# Mutating a nanobody against a bacterial endonuclease

The site on this endonuclease, from the candidate phyla of Bacteria, posed a mixed chemical problem. Nonpolar side chains from helices, strands and a loop lay alongside glutamates and exposed backbone, so a binder had to cover greasy surface without leaving polar groups short of partners.

Target sequence: MKEEYRVYVLYSEGLKQTYTGHTGSLDRRLFRHNNGLEKSTKHGAPWILIYEEPFSTRTEAIKKEKELKTGKGRDFLKSFRPGSPPRRTKD

Starting nanobody: QLQLVESGGGLVQAGGSMRLSCAASRNIFNYIVGWHRQAPGKQRELVAKIIGSYIDYADSVKGRFTISRDNTKNTVYLQMNSLKVEDTAVYYCAATKYLSADWYWGQGTQVTVSS

Residues are numbered sequentially along each chain, not by an antibody scheme. All structures were predicted, and every effect reflects a computed assessment of the interface rather than a measurement.

## Trial 1: Y54E

The Y54E variant was predicted to bind less tightly than the starting design and was dropped. In CDR2, Y54 had rested against target I48, whereas the mutant could not be placed reliably. A charged carboxylate was probably a poor substitute for a ring beside that nonpolar strand residue.

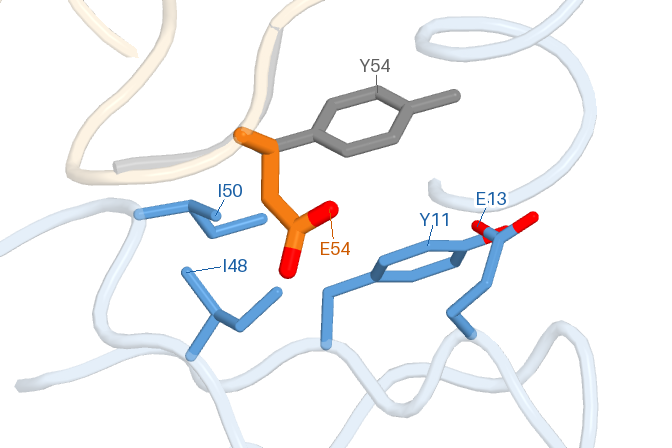
Y54E laid onto the earlier pose near target Y11, E13 and I48, with the old side chain gray, the new one orange and target residues blue. Dashes in these pictures mark polar contacts in a single prediction; the discussion ignores those that don't recur across predictions.

## Trial 2: I51V + T96Y

For predicted binding, I51V + T96Y was detrimental, so the starting design stayed. CDR2 residue I51 had touched target I50, and CDR3 residue T96 had touched target F80. Valine may have been too short or tyrosine too bulky, but no dependable pose emerged and neither mutation was tried alone.

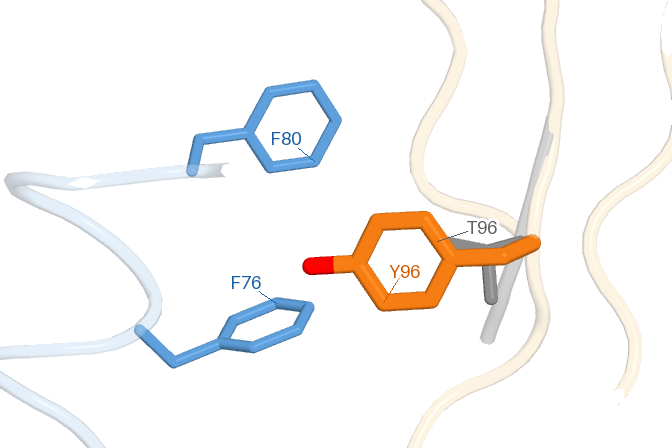
T96Y laid onto the earlier pose near target F76 and F80.

## Trial 3: F29S + Y98F

F29S + Y98F weakened modelled binding and was discarded. F29 in CDR1 had leaned on target E52, while Y98 in CDR3 had bridged target strand residues V9, I50 and Y51 and helix residues G73, F76 and L77. The new contacts were uncertain, and losing either the ring at 29 or the hydroxyl at 98 could have mattered.

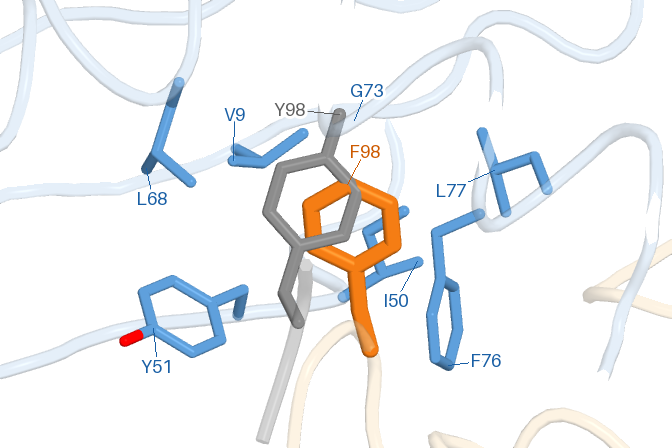
Y98F among target V9, I50, Y51, G73 and F76.

## Trial 4: K49F

With K49F, the nanobody was expected to grip more tightly, and this became the best design so far. The CDR2 lysine had hydrogen-bonded to the backbone of target L77 and touched target F80. Phenylalanine gave up that bond but lay against both F80 and P82, suggesting that covering these rings was worth more. Elsewhere, binder F29 and N30 picked up target Y51, and binder W103 reached target T89.

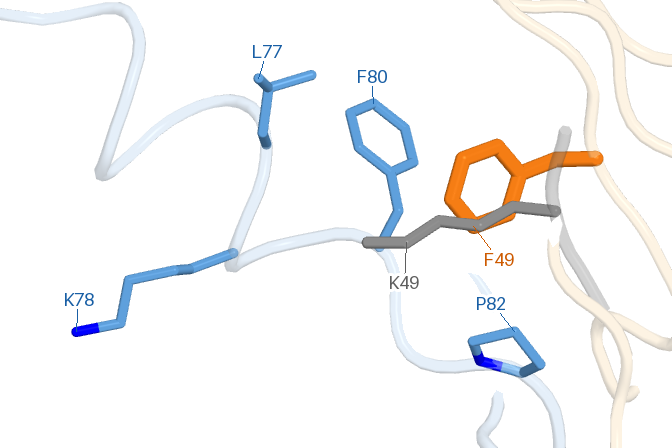
K49F beside target L77, F80 and P82.

## Trial 5: I32F + L99Y

The prediction for I32F + L99Y was far worse than for the best design so far, and neither mutation was kept. CDR1 residue I32 had met target F76 and F80, and CDR3 residue L99 had nestled against target L68, K72 and F76. Either new ring may have crowded the helical surface, though no trustworthy pose showed this.

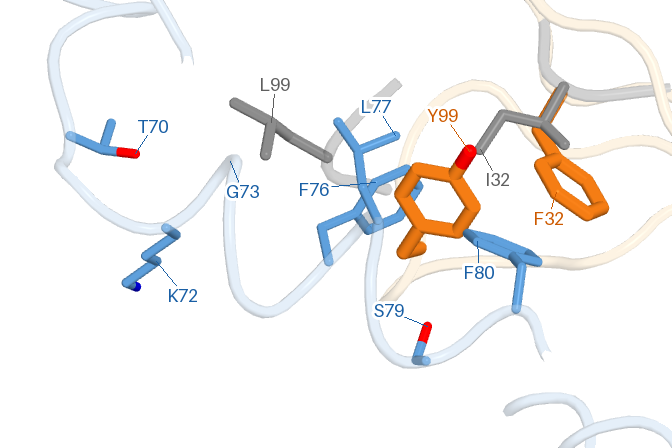
I32F + L99Y laid onto the earlier pose near target K72, F76 and F80.

## Trial 6: T96I + A101S

The T96I + A101S variant was predicted to bind far more tightly, and both CDR3 mutations joined K49F. Threonine had touched target F80, and isoleucine reached target F76 as well. A101 had only grazed target K90, and serine found no lasting partner. Placing hydrocarbon instead of a hydroxyl against the phenylalanines is a plausible explanation, but the trial did not separate the mutations.

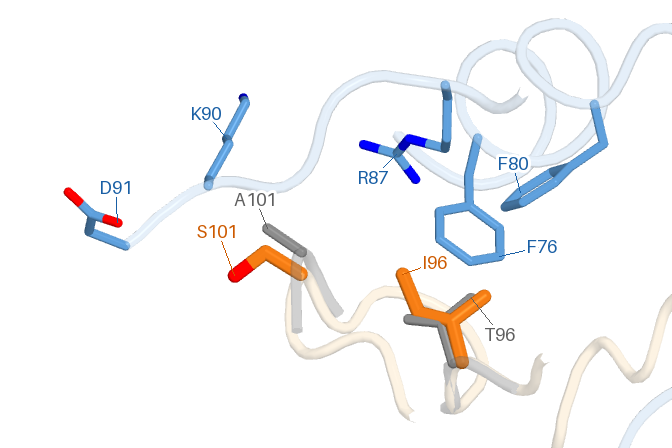
T96I + A101S with target F76, F80 and K90.

## Trial 7: F49P

F49P was strongly detrimental to computed binding, so phenylalanine stayed. Proline kept target P82 but lost target F80. Binder F29 also left target Y51, and binder Y54 lost a hydrogen bond it had by then formed with target E13, although binder E45 gained target G83. Besides removing the aromatic ring, proline may have distorted the backbone supporting CDR2.

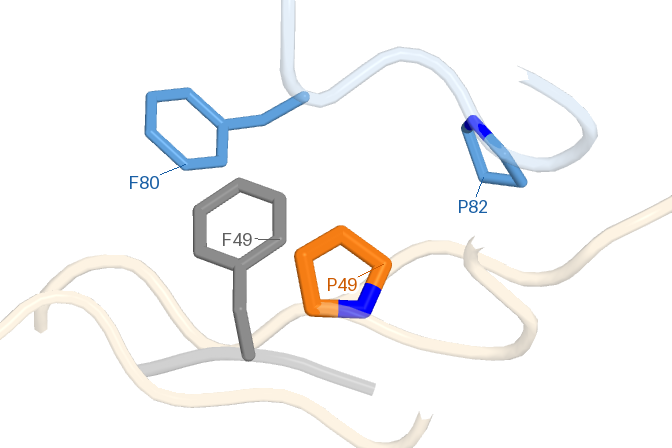
F49P beside target F80 and P82.

## Trial 8: I32Y + I96L

I32Y + I96L strengthened predicted binding, and both were carried forward. Tyrosine at 32 kept target F80 but gave up target F76, while leucine at 96 touched both, as isoleucine had. Binder Y98 lost a contact with target L68. These contacts did not explain the gain, though either side chain might have fitted better around F80.

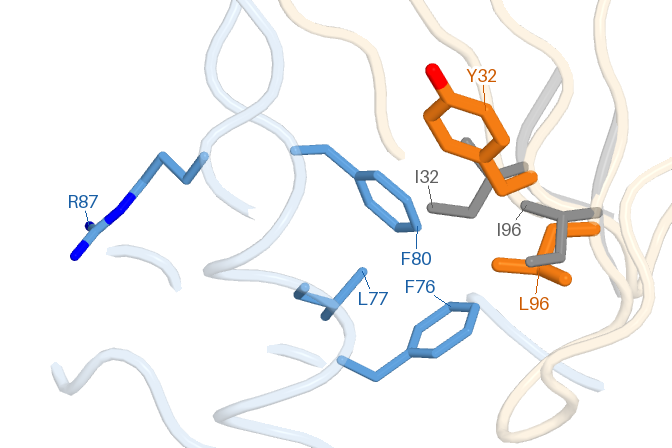
I32Y + I96L near target F76, L77 and F80.

## Trial 9: I51L + Y54M

I51L + Y54M came out far worse in the prediction and was set aside. I51 had adjoined target I50, and Y54 now lay against target Y11, E13 and I48, hydrogen-bonding to E13. The mutant had no convincing placement. Methionine lacks both ring and hydroxyl, but the shifted branch at 51 could also have contributed.

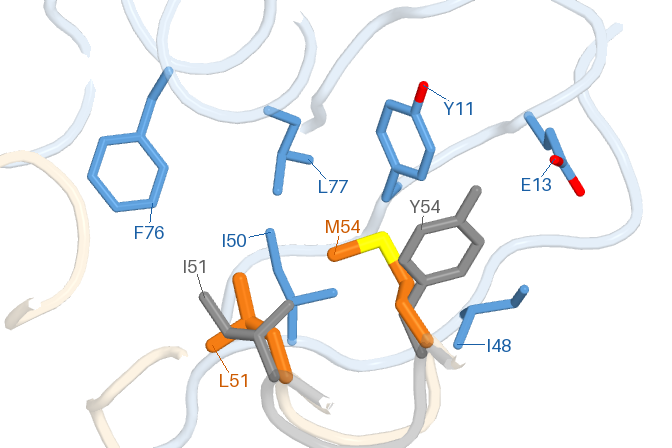
I51L + Y54M laid onto the earlier pose near target Y11, E13, I48 and I50.

## Trial 10: N30L + S53W

The N30L + S53W variant was predicted to bind far less tightly and was dropped. CDR1 residue N30 had touched target Y51 and hydrogen-bonded to the backbone of target E52, while CDR2 residue S53 had paired backbone to backbone with target L49. The new geometry was unresolved. Leucine's side chain cannot form hydrogen bonds, and tryptophan's bulk may have pushed the backbones apart.

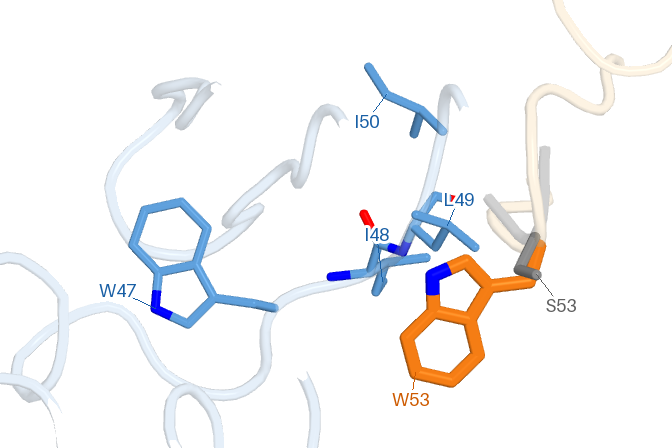
S53W laid onto the earlier pose near target W47, I48, L49 and I50.

## Trial 11: L99F

L99F alone was highly detrimental to modelled binding, so leucine remained. It had fitted against target L68, K72 and F76, whereas the mutant yielded no reliable complex. Both side chains are hydrophobic, so this helical patch probably discriminated by size and shape.

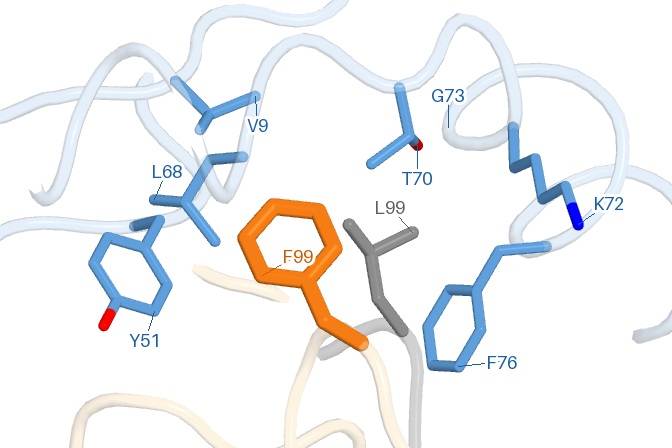
L99F laid onto the earlier pose near target L68, K72 and F76.

## Trial 12: Y54R

Y54R greatly weakened predicted binding and was not kept. Arginine could in principle have paired with target E13, but no credible pose resulted. Tyrosine had offered that glutamate a hydrogen bond while covering target Y11 and I48, a combination that a flexible cation apparently could not replace.

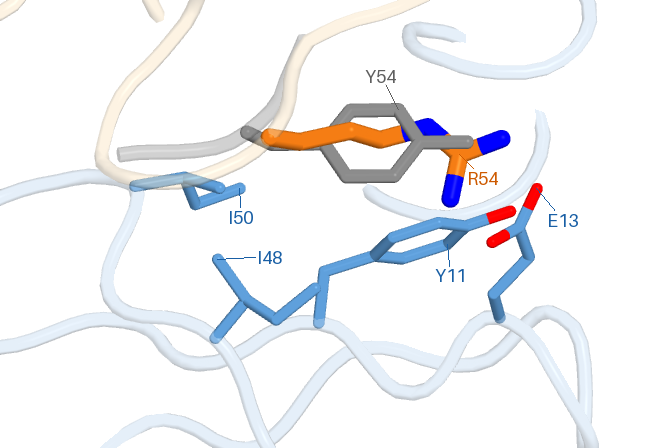
Y54R laid onto the earlier pose near target Y11, E13 and I48.

## Trial 13: Y32W + L99D

With Y32W + L99D, the expected grip was far looser, and the pair was discarded. Y32 had rested on target F80 and L99 on target L68, K72 and F76, but neither replacement could be located with confidence. Burying aspartate would probably be costly even near a lysine, and tryptophan may have been too large.

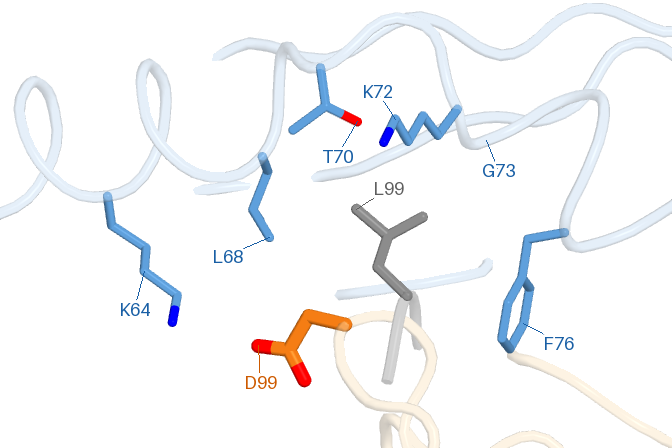
L99D laid onto the earlier pose near target L68, K72 and F76.

## Trial 14: Y98F + L99F

The computed result for Y98F + L99F was far worse, leaving the best design so far unchanged. F98 kept target I50, Y51 and F76 but lost V9 and G73. F99 kept target L68 and traded K72 and F76 for G73. Binder F29 also slipped off target Y51. Since L99F had done great harm alone, the value of the hydroxyl at 98 remained unclear.

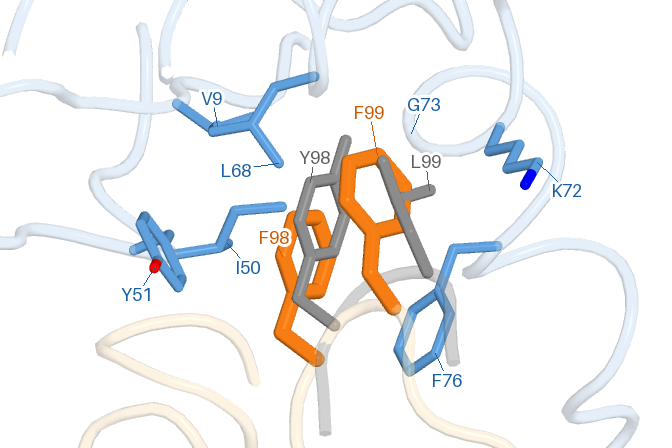
Y98F + L99F among target V9, I50, Y51, L68, G73 and F76.

## Trial 15: N30S + A58H

The N30S + A58H variant was predicted to bind less tightly and was dropped. Serine preserved the contact with target Y51 and the bond to the backbone of target E52. At CDR2 position 58, histidine kept target P82 and added G83. Framework residues H36, E45 and L46 gained contacts along that target loop, while binder F29 lost target Y51 and binder D56 moved away from the like-charged target E13. These largely favorable-looking changes did not account for the decline.

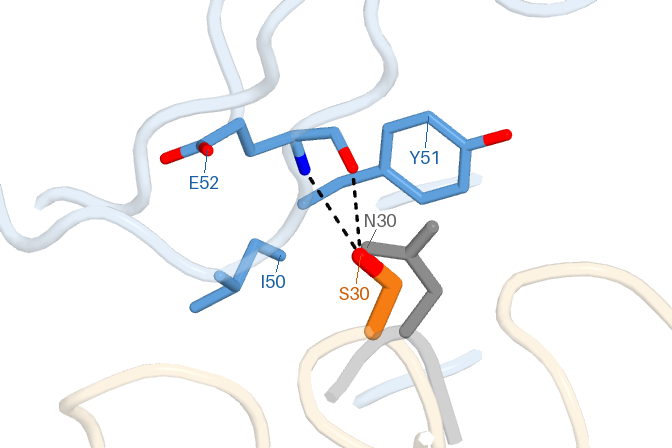
N30S beside target I50, Y51 and E52.

## Trial 16: Y32L + Y54L

Y32L + Y54L was severely detrimental to predicted binding and was not retained. Y32 had covered target F80, and Y54 had engaged target Y11, E13 and I48. No dependable arrangement was found for the leucines. Losing either flat ring, or the hydrogen bond to E13, could have been responsible.

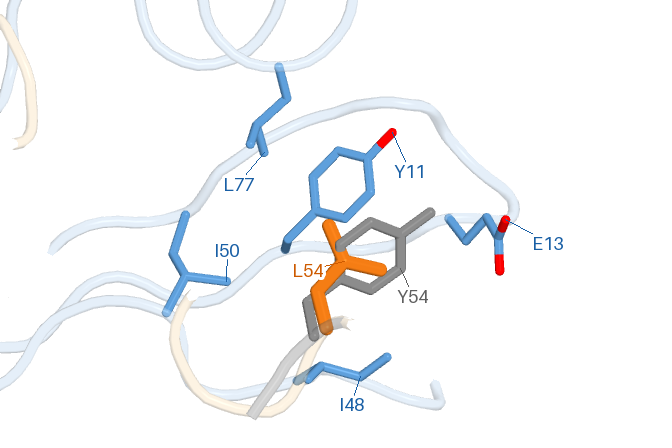
Y54L laid onto the earlier pose near target Y11, E13 and I48.

## The best design overall

The design from trial 8, carrying I32Y + K49F + T96L + A101S relative to the start, ranked highest. Its predicted binding was far better than that of the starting nanobody, and its interface was modelled with confidence.

Final sequence: QLQLVESGGGLVQAGGSMRLSCAASRNIFNYYVGWHRQAPGKQRELVAFIIGSYIDYADSVKGRFTISRDNTKNTVYLQMNSLKVEDTAVYYCAALKYLSSDWYWGQGTQVTVSS

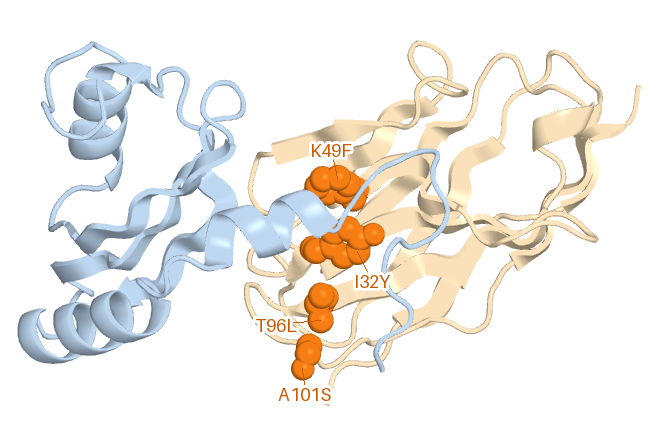
The final complex, with the target pale blue, the binder pale orange and side chains that differ from the start as orange spheres.

## What this target wants from a binder

The predictions favored nonpolar cover around target F76, F80 and P82. That meant phenylalanine at binder position 49 and an aliphatic side chain at 96, best as leucine paired with Y32, with binder L46 and W103 also meeting F80. In CDR3, Y98 spanned the target's strands and helix, and leucine was preferred at 99 against target L68, K72 and F76.

Along the target's strands, the favored design kept tyrosine at 54, offering a ring to target Y11 and I48 and a hydrogen bond to E13. It also retained binder F29 and I51 for packing and N30 and S53 for bonds to the target backbone, although these were only ever mutated in pairs.

The predictions argued most directly against proline at 49, either charge at 54 and phenylalanine at 99. Hydrophobic character alone seemed insufficient, since shape and well-placed polar groups appeared to matter too.